How does a small helical protein grip a surface where charged side chains sit among exposed aromatic rings? It must cover the greasy patches while repaying every charge it takes out of water. Here that surface belongs to a CH-like domain-containing protein from the obscura group, and the binder has 88 residues.

Target: MPFFRELNYEQRQALEEWLKKYEVELNFRTRNEFSDAFAVAKLFDKVHPGLVDFRCYLARSSVALKKQNWHIFNIRTLKRMNMGLSQRDLYRLARGGGWALETLLYKLMMTDVPPRVEGGEEGTLQESRD

Starting binder: QLSIEELPEEIQELMRIAFALNEEAFDEPFEEYDPDEAEEEAEELDSLSNAEFVAEILRRYGAKNSRKAAVVVEARIWLLRKEARRLQ

Backbone model:
């Protein structure tokens, strides 16, 4: 499936409602803030605590430097989540591209499930030999 | 102007247009935008139909600043989404 798809009206509404859970508004006013991967990484870490090593990032304002932050975020976080992006998509995000950000955040929303405390695999006690 | 039933389709149409404008902006020199100006511009054009609105935005910004055009379209989408929520 293509990584980026246009969200339909209902998907966009679902995303907006979910973002309220993390005190995030996403619209034409806030979009530029999220063109820097540092801001998006903060949201990813709120959804999945411990996901992001913030020592890798400095807040950036130019498109070129924002793209570098997106490259770091792509390698260190997105690829590990099977959400890796192309170089063209990283540039779209750094320029504040409309659908690229919404699509990425919609995919993050789809990973926000109840804690996996009872995943299908119960951890063996101390590698229990019993 | 608009029934509750028609708003989602009108919003979806504008969403497609904003996507196309952002793709066109890809090959243009990057320019920053002022969201306050974009909102004021969308409010100024509130009485236009989507077709009239898009034609006017393309006239103002066409191949020169597709990013600014996209931001104004996104501002209109935001205003229409607020209206759709109010009509619920």
């Amino acid at each position: 499936m293509p990584f980026f798809r246009e969200l339909n009206y209902e998907q966009r509404q679902a995303l907006e409602e979910w973002l309220k859970k993390y005190e995030v508004e996403l619209n034409f006013r806030t979009r530029n803030e999220f063109s820097d991967a540092f801001a998006v990484a903060k949201l990813f870490d709120k959804v999945h605590p411990g996901l992001v090593d913030f020592r890798c990032y400095l807040a950036r304002s130019s498109v070129a430097l924002k793209k570098q932050n997106w490259h770091i975020f792509n390698i260190r976080t997105l690829k590990r989540m099977n959400m890796g992006l192309s170089q063209r998509d990283l540039y779209r995000l750094a320029r504040g591209g409309g659908w690229a950000l919404e699509t990425l955040l919609y995919k993050l929303m789809m990973t926000d499930v109840p804690p996996r405390v009872e995943g299908g695999e119960e951890g063996t006690l101390q590698e229990s030999r019993d | 102007q608009l029934s509750i039933e028609e708003l989602p389709e009108e919003i979806q149409e504008l969403m497609r247009i904003a996507f196309a404008l952002n793709e066109e902006a890809f090959d243009e020199p990057f320019e920053e935008y002022d969201p306050d100006e974009a909102e004021e511009e969308a409010e100024e054009l509130d009485s236009l139909s989507n077709a009239e609105f898009v034609a006017e935005i393309l006239r103002r910004y066409g191949a020169k600043n597709s990013r600014k055009a996209a931001v104004v379209v996104e501002a209109r989408i935001w205003l229409l989404r607020k209206e759709a929520r109010r009509l619920q």

All structures and binding effects here are computed, not measured, and may be mistaken. Each trial mutates the baseline, the best binder so far.

Q: Binder Glu32 has no steady contact, while Trp78 packs against target Asn27 and Phe28. True or false: E32Q with W78I weakens predicted binding.

A: True. No reliable pose emerges. Losing the broad indole ring may uncover target Phe28, but the two mutations are not tested separately.

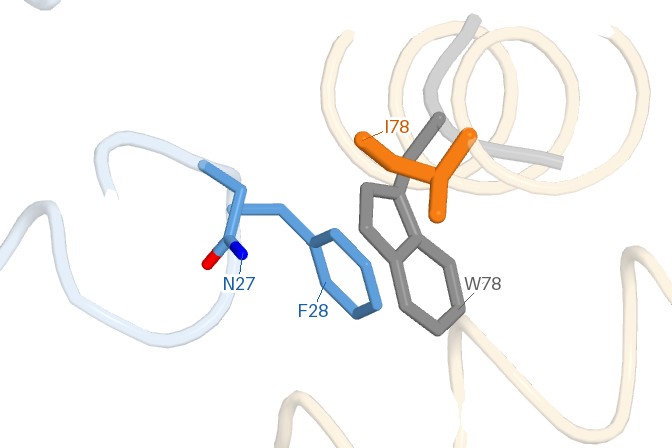
W78I beside target Asn27 and Phe28, with the old side chain gray, the new one orange and target residues blue. Dashes in these pictures mark polar contacts in a single prediction; the text goes by what most predictions agree on, which may be fewer bonds.

Q: The backbone of binder Glu28 hydrogen-bonds to target Arg95, and Ala38 grazes target Phe28. Would E28P with A38L be an upgrade?

A: No, the prediction is a wash. Neither new residue holds a steady contact, and other contacts loosen. A new backbone hydrogen bond between binder Asn22 and target Arg95 may compensate.

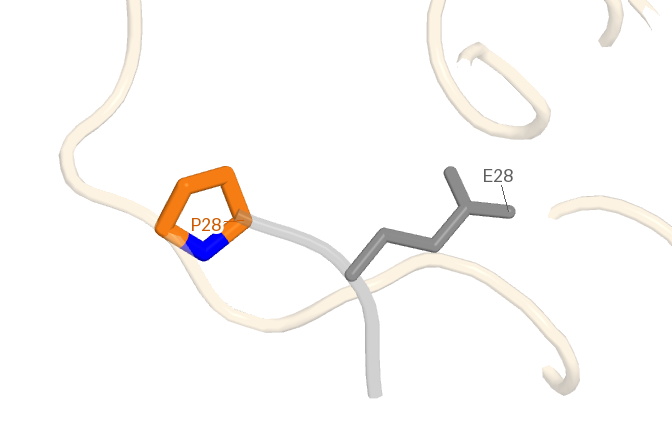
E28P, with the old binder laid onto the new pose and no target residue close enough to draw.

Q: Binder Glu39 packs on target Phe28 and forms a salt bridge with Arg29. Where does E39A land relative to the baseline?

A: On par, as modelled. Alanine keeps the packing but loses the bridge, which seems dispensable, perhaps because binder Asp36 also pairs with target Arg29.

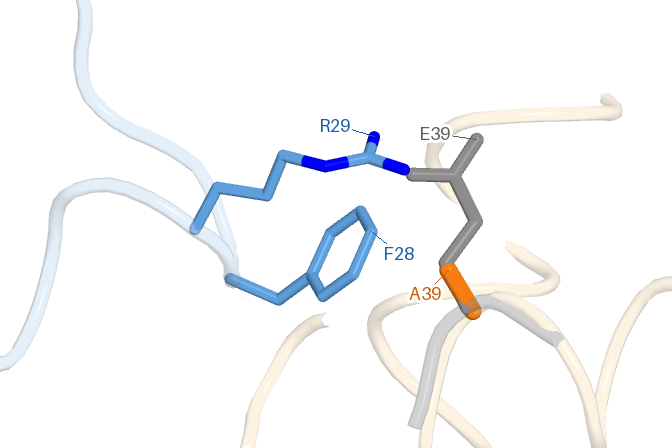
E39A beside target Phe28 and Arg29.

Q: Binder Phe26, in the first helix, rests on target Arg88, Tyr91 and Arg92. Does F26L make a weaker binder?

A: No, a stronger one is predicted, and it becomes the baseline. Leucine packs on target Tyr91, Arg92 and Arg95, and its backbone hydrogen-bonds to Arg95. It may nestle better among the arginines' hydrocarbon stems.

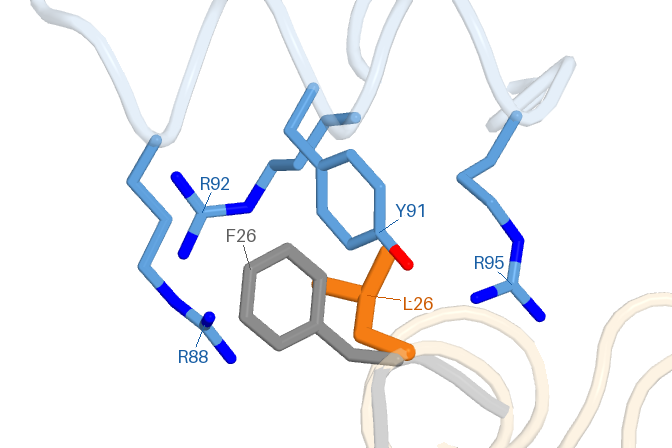
F26L beside target Arg88, Tyr91, Arg92 and Arg95.

Q: Binder Glu74, in the fourth helix, packs and salt-bridges with target Arg31. Is it correct that E74R outperforms the baseline?

A: Incorrect; it is predicted to underperform badly. No dependable pose remains, probably because an attractive charge pair becomes a repulsive one.

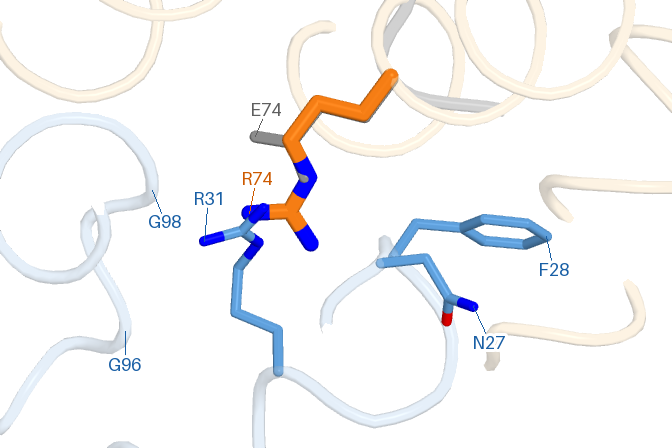
E74R laid onto the earlier pose, near target Asn27, Phe28, Arg31, Gly96 and Gly98.

Q: Binder Glu23 salt-bridges with target Arg92, and both packs on and hydrogen-bonds to Trp99. True or false: E23A weakens predicted binding.

A: True. Alanine makes no lasting contact, presumably being too short and nonpolar to serve either partner.

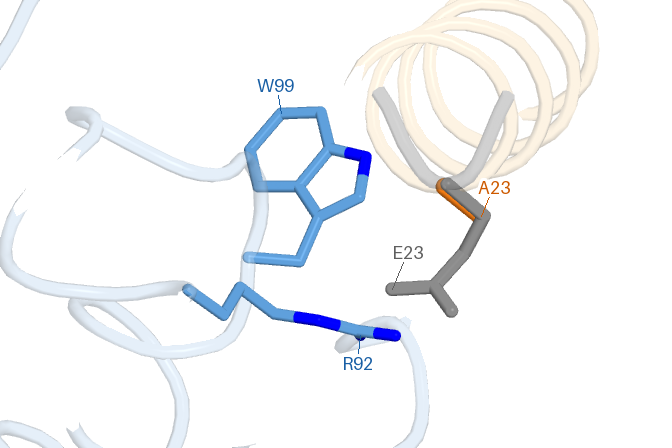
E23A beside target Arg92 and Trp99.

Q: Binder Pro35, in the second helix, lies against target Phe28 and Arg29. Suppose someone swaps in P35W. Is that an upgrade?

A: No, a steep predicted downgrade. The complex has no trustworthy pose. Tryptophan may crowd this spot, and the helix may miss proline's rigidity.

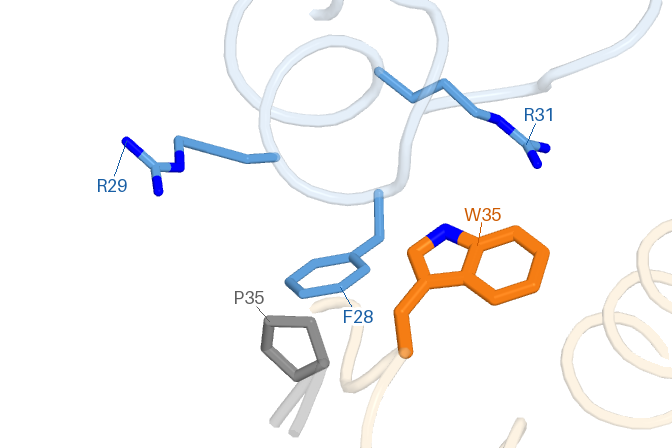
P35W beside target Phe28, Arg29 and Arg31.

Q: Binder Arg81 salt-bridges with target Glu16 and hydrogen-bonds to Gln13, but sits near the like-charged Arg12. Where does R81D land?

A: Below the baseline in predicted binding. Aspartate bridges to target Arg12 and hydrogen-bonds to Tyr9, yet now faces Glu16. The reversal appears to trade one repulsion for another.

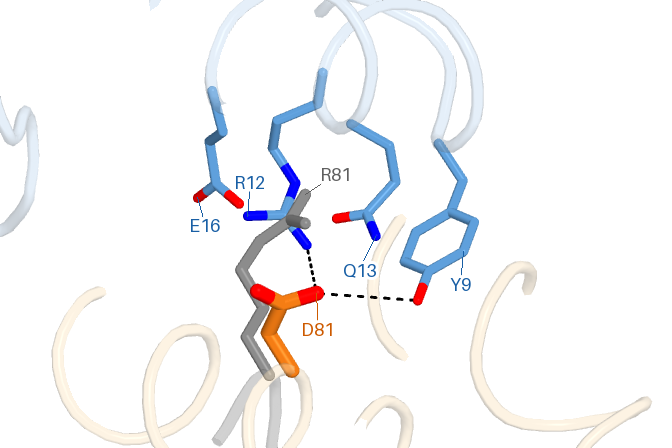
R81D beside target Tyr9, Arg12, Gln13 and Glu16.

Q: Binder Pro8 packs on target Tyr9, and Pro35 on target Phe28 and Arg29. Does P8E with P35F make a weaker binder?

A: Yes, a much weaker one by prediction. Both keep their partners, and phenylalanine also reaches target Asn32, but binder Ile11 and Gln12 lose their hold around target Asn8 and Tyr9. Bulk at 35 is suspect after P35W, though P8E may contribute.

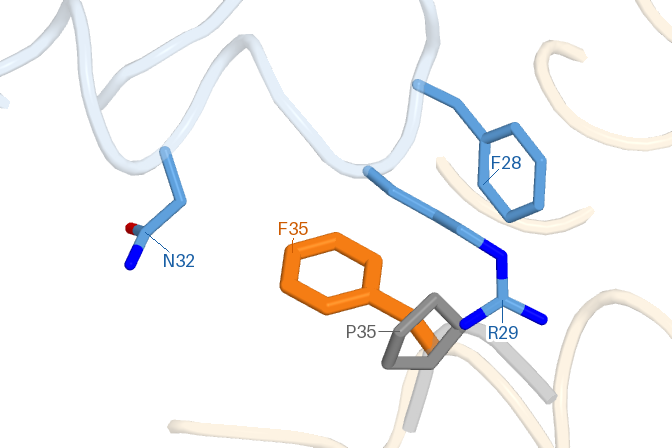
P35F beside target Phe28, Arg29 and Asn32.

Q: Binder Glu74 pairs with target Arg31. Is it correct that E74Q outperforms the baseline?

A: Incorrect; its computed binding falls far short. Glutamine only brushes target Phe28, Arg31 and Trp99, and some distant contacts vanish. Since it is nearly glutamate's shape, the negative charge seems to be what matters.

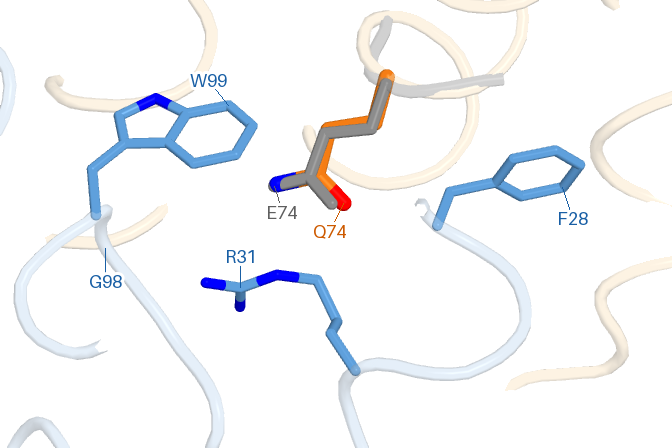
E74Q beside target Phe28, Arg31, Gly98 and Trp99.

Q: Binder Leu26 touches target Tyr91, Arg92 and Arg95. True or false: L26V weakens predicted binding.

A: True. Valine keeps target Tyr91 and Arg92 but loses both the packing and the backbone hydrogen bond with Arg95. It is probably too short, and it suits helices less well.

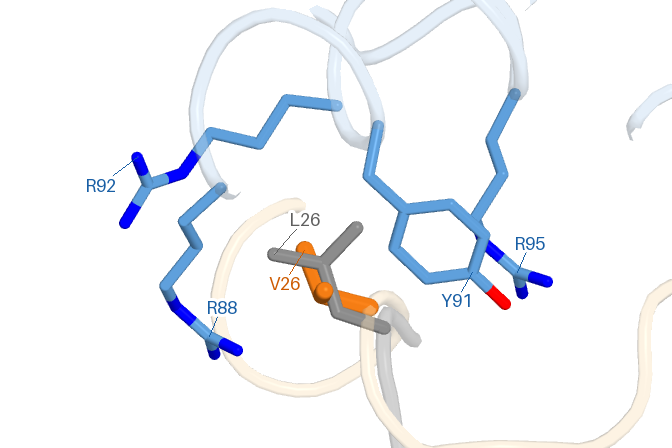
L26V beside target Arg88, Tyr91, Arg92 and Arg95.

Q: Binder Glu23 engages target Arg92 and Trp99. Would swapping in E23Q be an upgrade?

A: No, a modelled downgrade. Glutamine still lies on target Trp99, but the salt bridge and hydrogen bond disappear. Together with E23A, this suggests that length cannot replace the carboxylate.

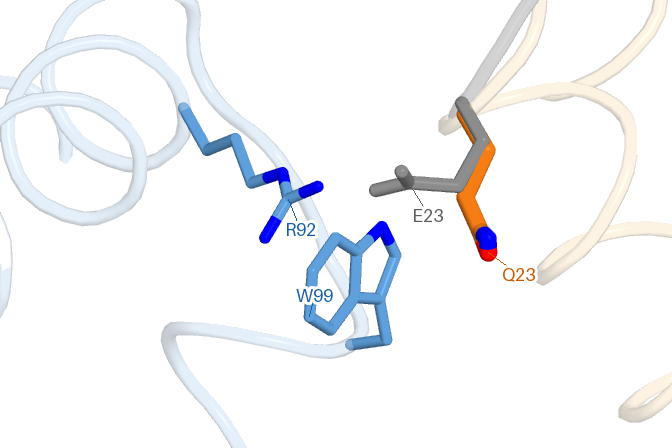
E23Q beside target Arg92 and Trp99.

Q: In the baseline, binder Met15 packs on target Arg12. Where does M15Y land?

A: Above it in predicted binding, so the mutation is kept. Tyrosine packs on the same arginine, while binder Gln12 shifts its hydrogen bond from the backbone of target Tyr9 to that of Leu7. A ring may suit arginine's flat, charged end, though the contacts do not settle the cause.

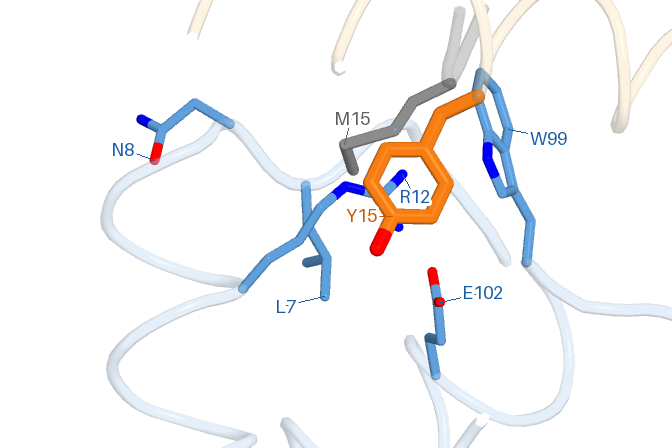
M15Y beside target Leu7, Asn8, Arg12, Trp99 and Glu102.

Q: Binder Arg67 hydrogen-bonds to the backbone of target Arg95 and sits near target Arg31. Does R67D make a weaker binder?

A: No, the prediction is stronger, and the baseline takes on Asp67. It forms a salt bridge with target Arg95, so the likely gain is attraction in place of repulsion within a positive patch.

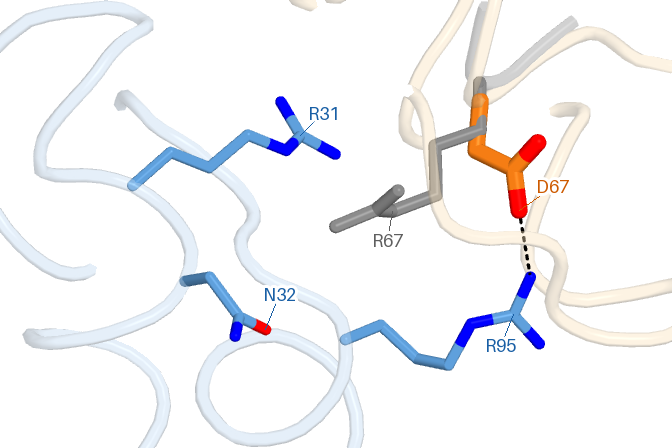
R67D beside target Arg31, Asn32 and Arg95.

Q: Binder Arg81 still bridges to target Glu16. Is it correct that R81Y outperforms the baseline?

A: Incorrect; it is predicted to bind far less well. Tyrosine packs on target Tyr9 and Gln13, the bridge goes, and binder Glu74 stops packing on target Arg31. A bulky ring may fit this polar spot poorly.

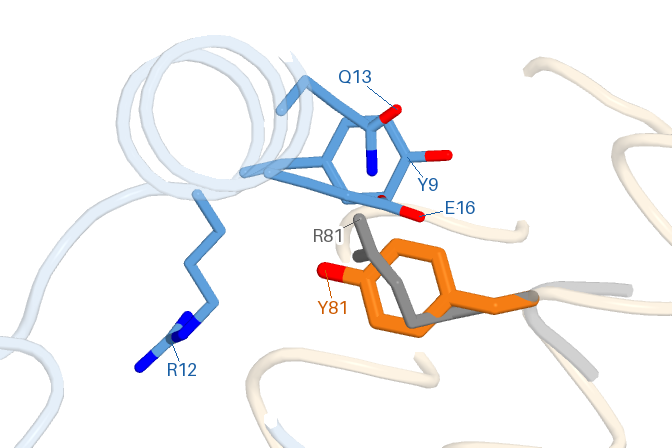
R81Y beside target Tyr9, Arg12, Gln13 and Glu16.

Q: Binder Leu26 sits against target Tyr91, Arg92 and Arg95. True or false: L26Y weakens predicted binding.

A: False; it barely shifts, and leucine stays. Tyrosine gives up target Tyr91 but hydrogen-bonds to the backbone of Gly96 and Gly97. Those bonds, which phenylalanine's ring cannot make, may offset the lost packing.

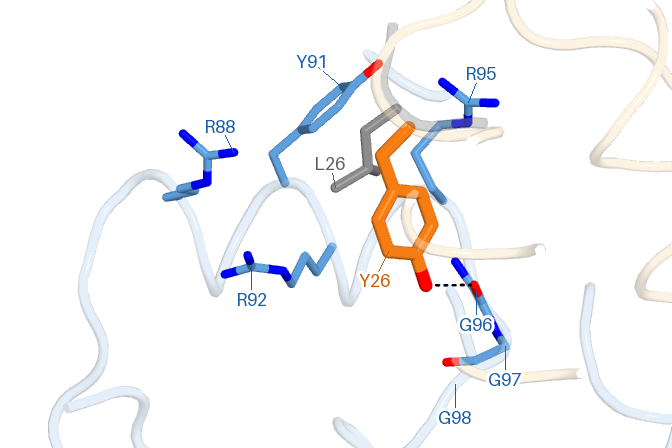
L26Y beside target Arg88, Tyr91, Arg92, Arg95, Gly96, Gly97 and Gly98.

Q: Binder Pro8 rests on target Tyr9, and Arg81 pairs with target Glu16. Suppose someone swaps in P8K and R81N. Is that an upgrade?

A: Yes, a predicted upgrade, and both carry forward. Lysine keeps target Tyr9 and adds a salt bridge to Glu10. Asparagine only skims target Tyr9 and Gln13, while binder Gln88 gains a hydrogen bond to Tyr9. Neither mutation can take sole credit, but the bridge from position 81 appears expendable here.

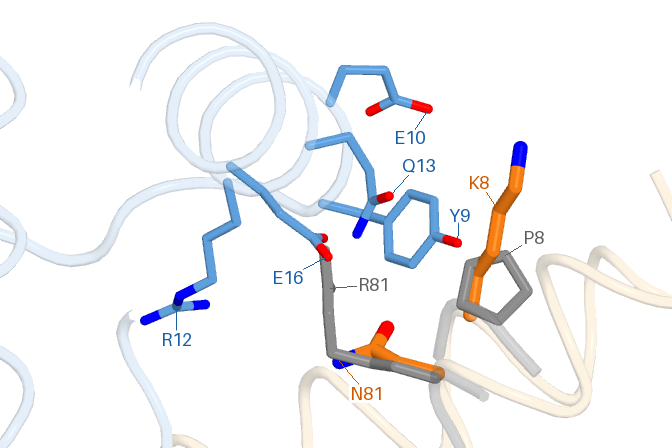
R81N and P8K beside target Tyr9, Glu10, Arg12, Gln13 and Glu16.

Q: Binder Tyr15 lies on target Arg12. Where does Y15E land?

A: Level with the baseline by prediction, so tyrosine remains. Glutamate packs and salt-bridges with target Arg12 but approaches Glu102, and the two charge effects may cancel.

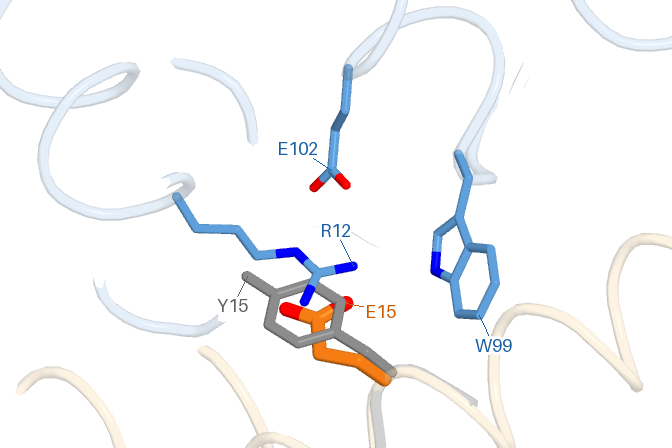
Y15E beside target Arg12, Trp99 and Glu102.

Q: Binder Phe30, in a loop, packs on target Val63 and Arg95. Does F30M make a weaker binder?

A: No, computed binding is essentially unchanged, and phenylalanine stays. Methionine covers the same pair, although binder Glu32 loses a hydrogen bond to target Asn32. Nonpolar bulk seems sufficient without a ring.

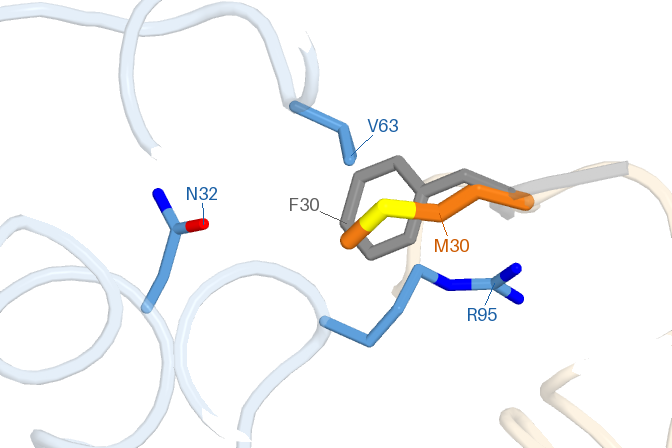
F30M beside target Asn32, Val63 and Arg95.

The best design carries P8K, M15Y, F26L, R67D and R81N. It has a confidently modelled interface and is predicted to bind far better than the starting binder.

Final binder: QLSIEELKEEIQELYRIAFALNEEALDEPFEEYDPDEAEEEAEELDSLSNAEFVAEILRRYGAKNSDKAAVVVEARIWLLNKEARRLQ

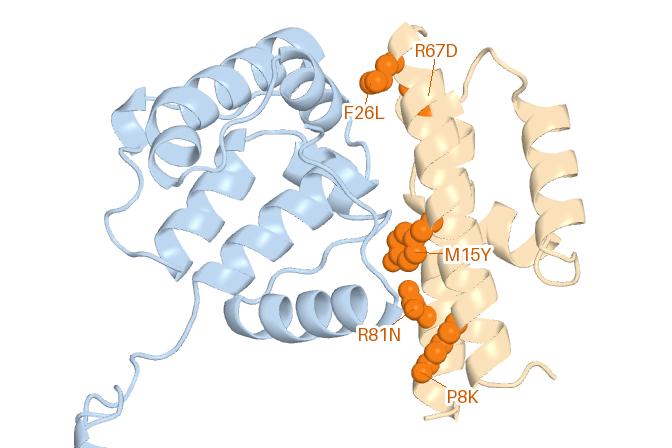
The final complex, with the target pale blue, the binder pale orange and the mutated side chains as orange spheres.

The predictions favor a binder that meets this target's arginines with acids: Glu74 for target Arg31, Glu23 for target Arg92 and Asp67 for target Arg95. Around these, they favor leucine or tyrosine at binder position 26, tyrosine or glutamate at 15 against target Arg12, and a sizeable nonpolar residue at 30. Compact Pro35 is worth keeping against target Phe28, as is probably Trp78. Lys8 and Asn81 are supported only as a pair, and the charge at 39 appears optional.

The same predictions warn against removing the charge at binder position 23 or 74, shortening 26 to valine, putting aspartate at 81, or placing large rings at 35 or 81, where added packing need not mean better predicted binding.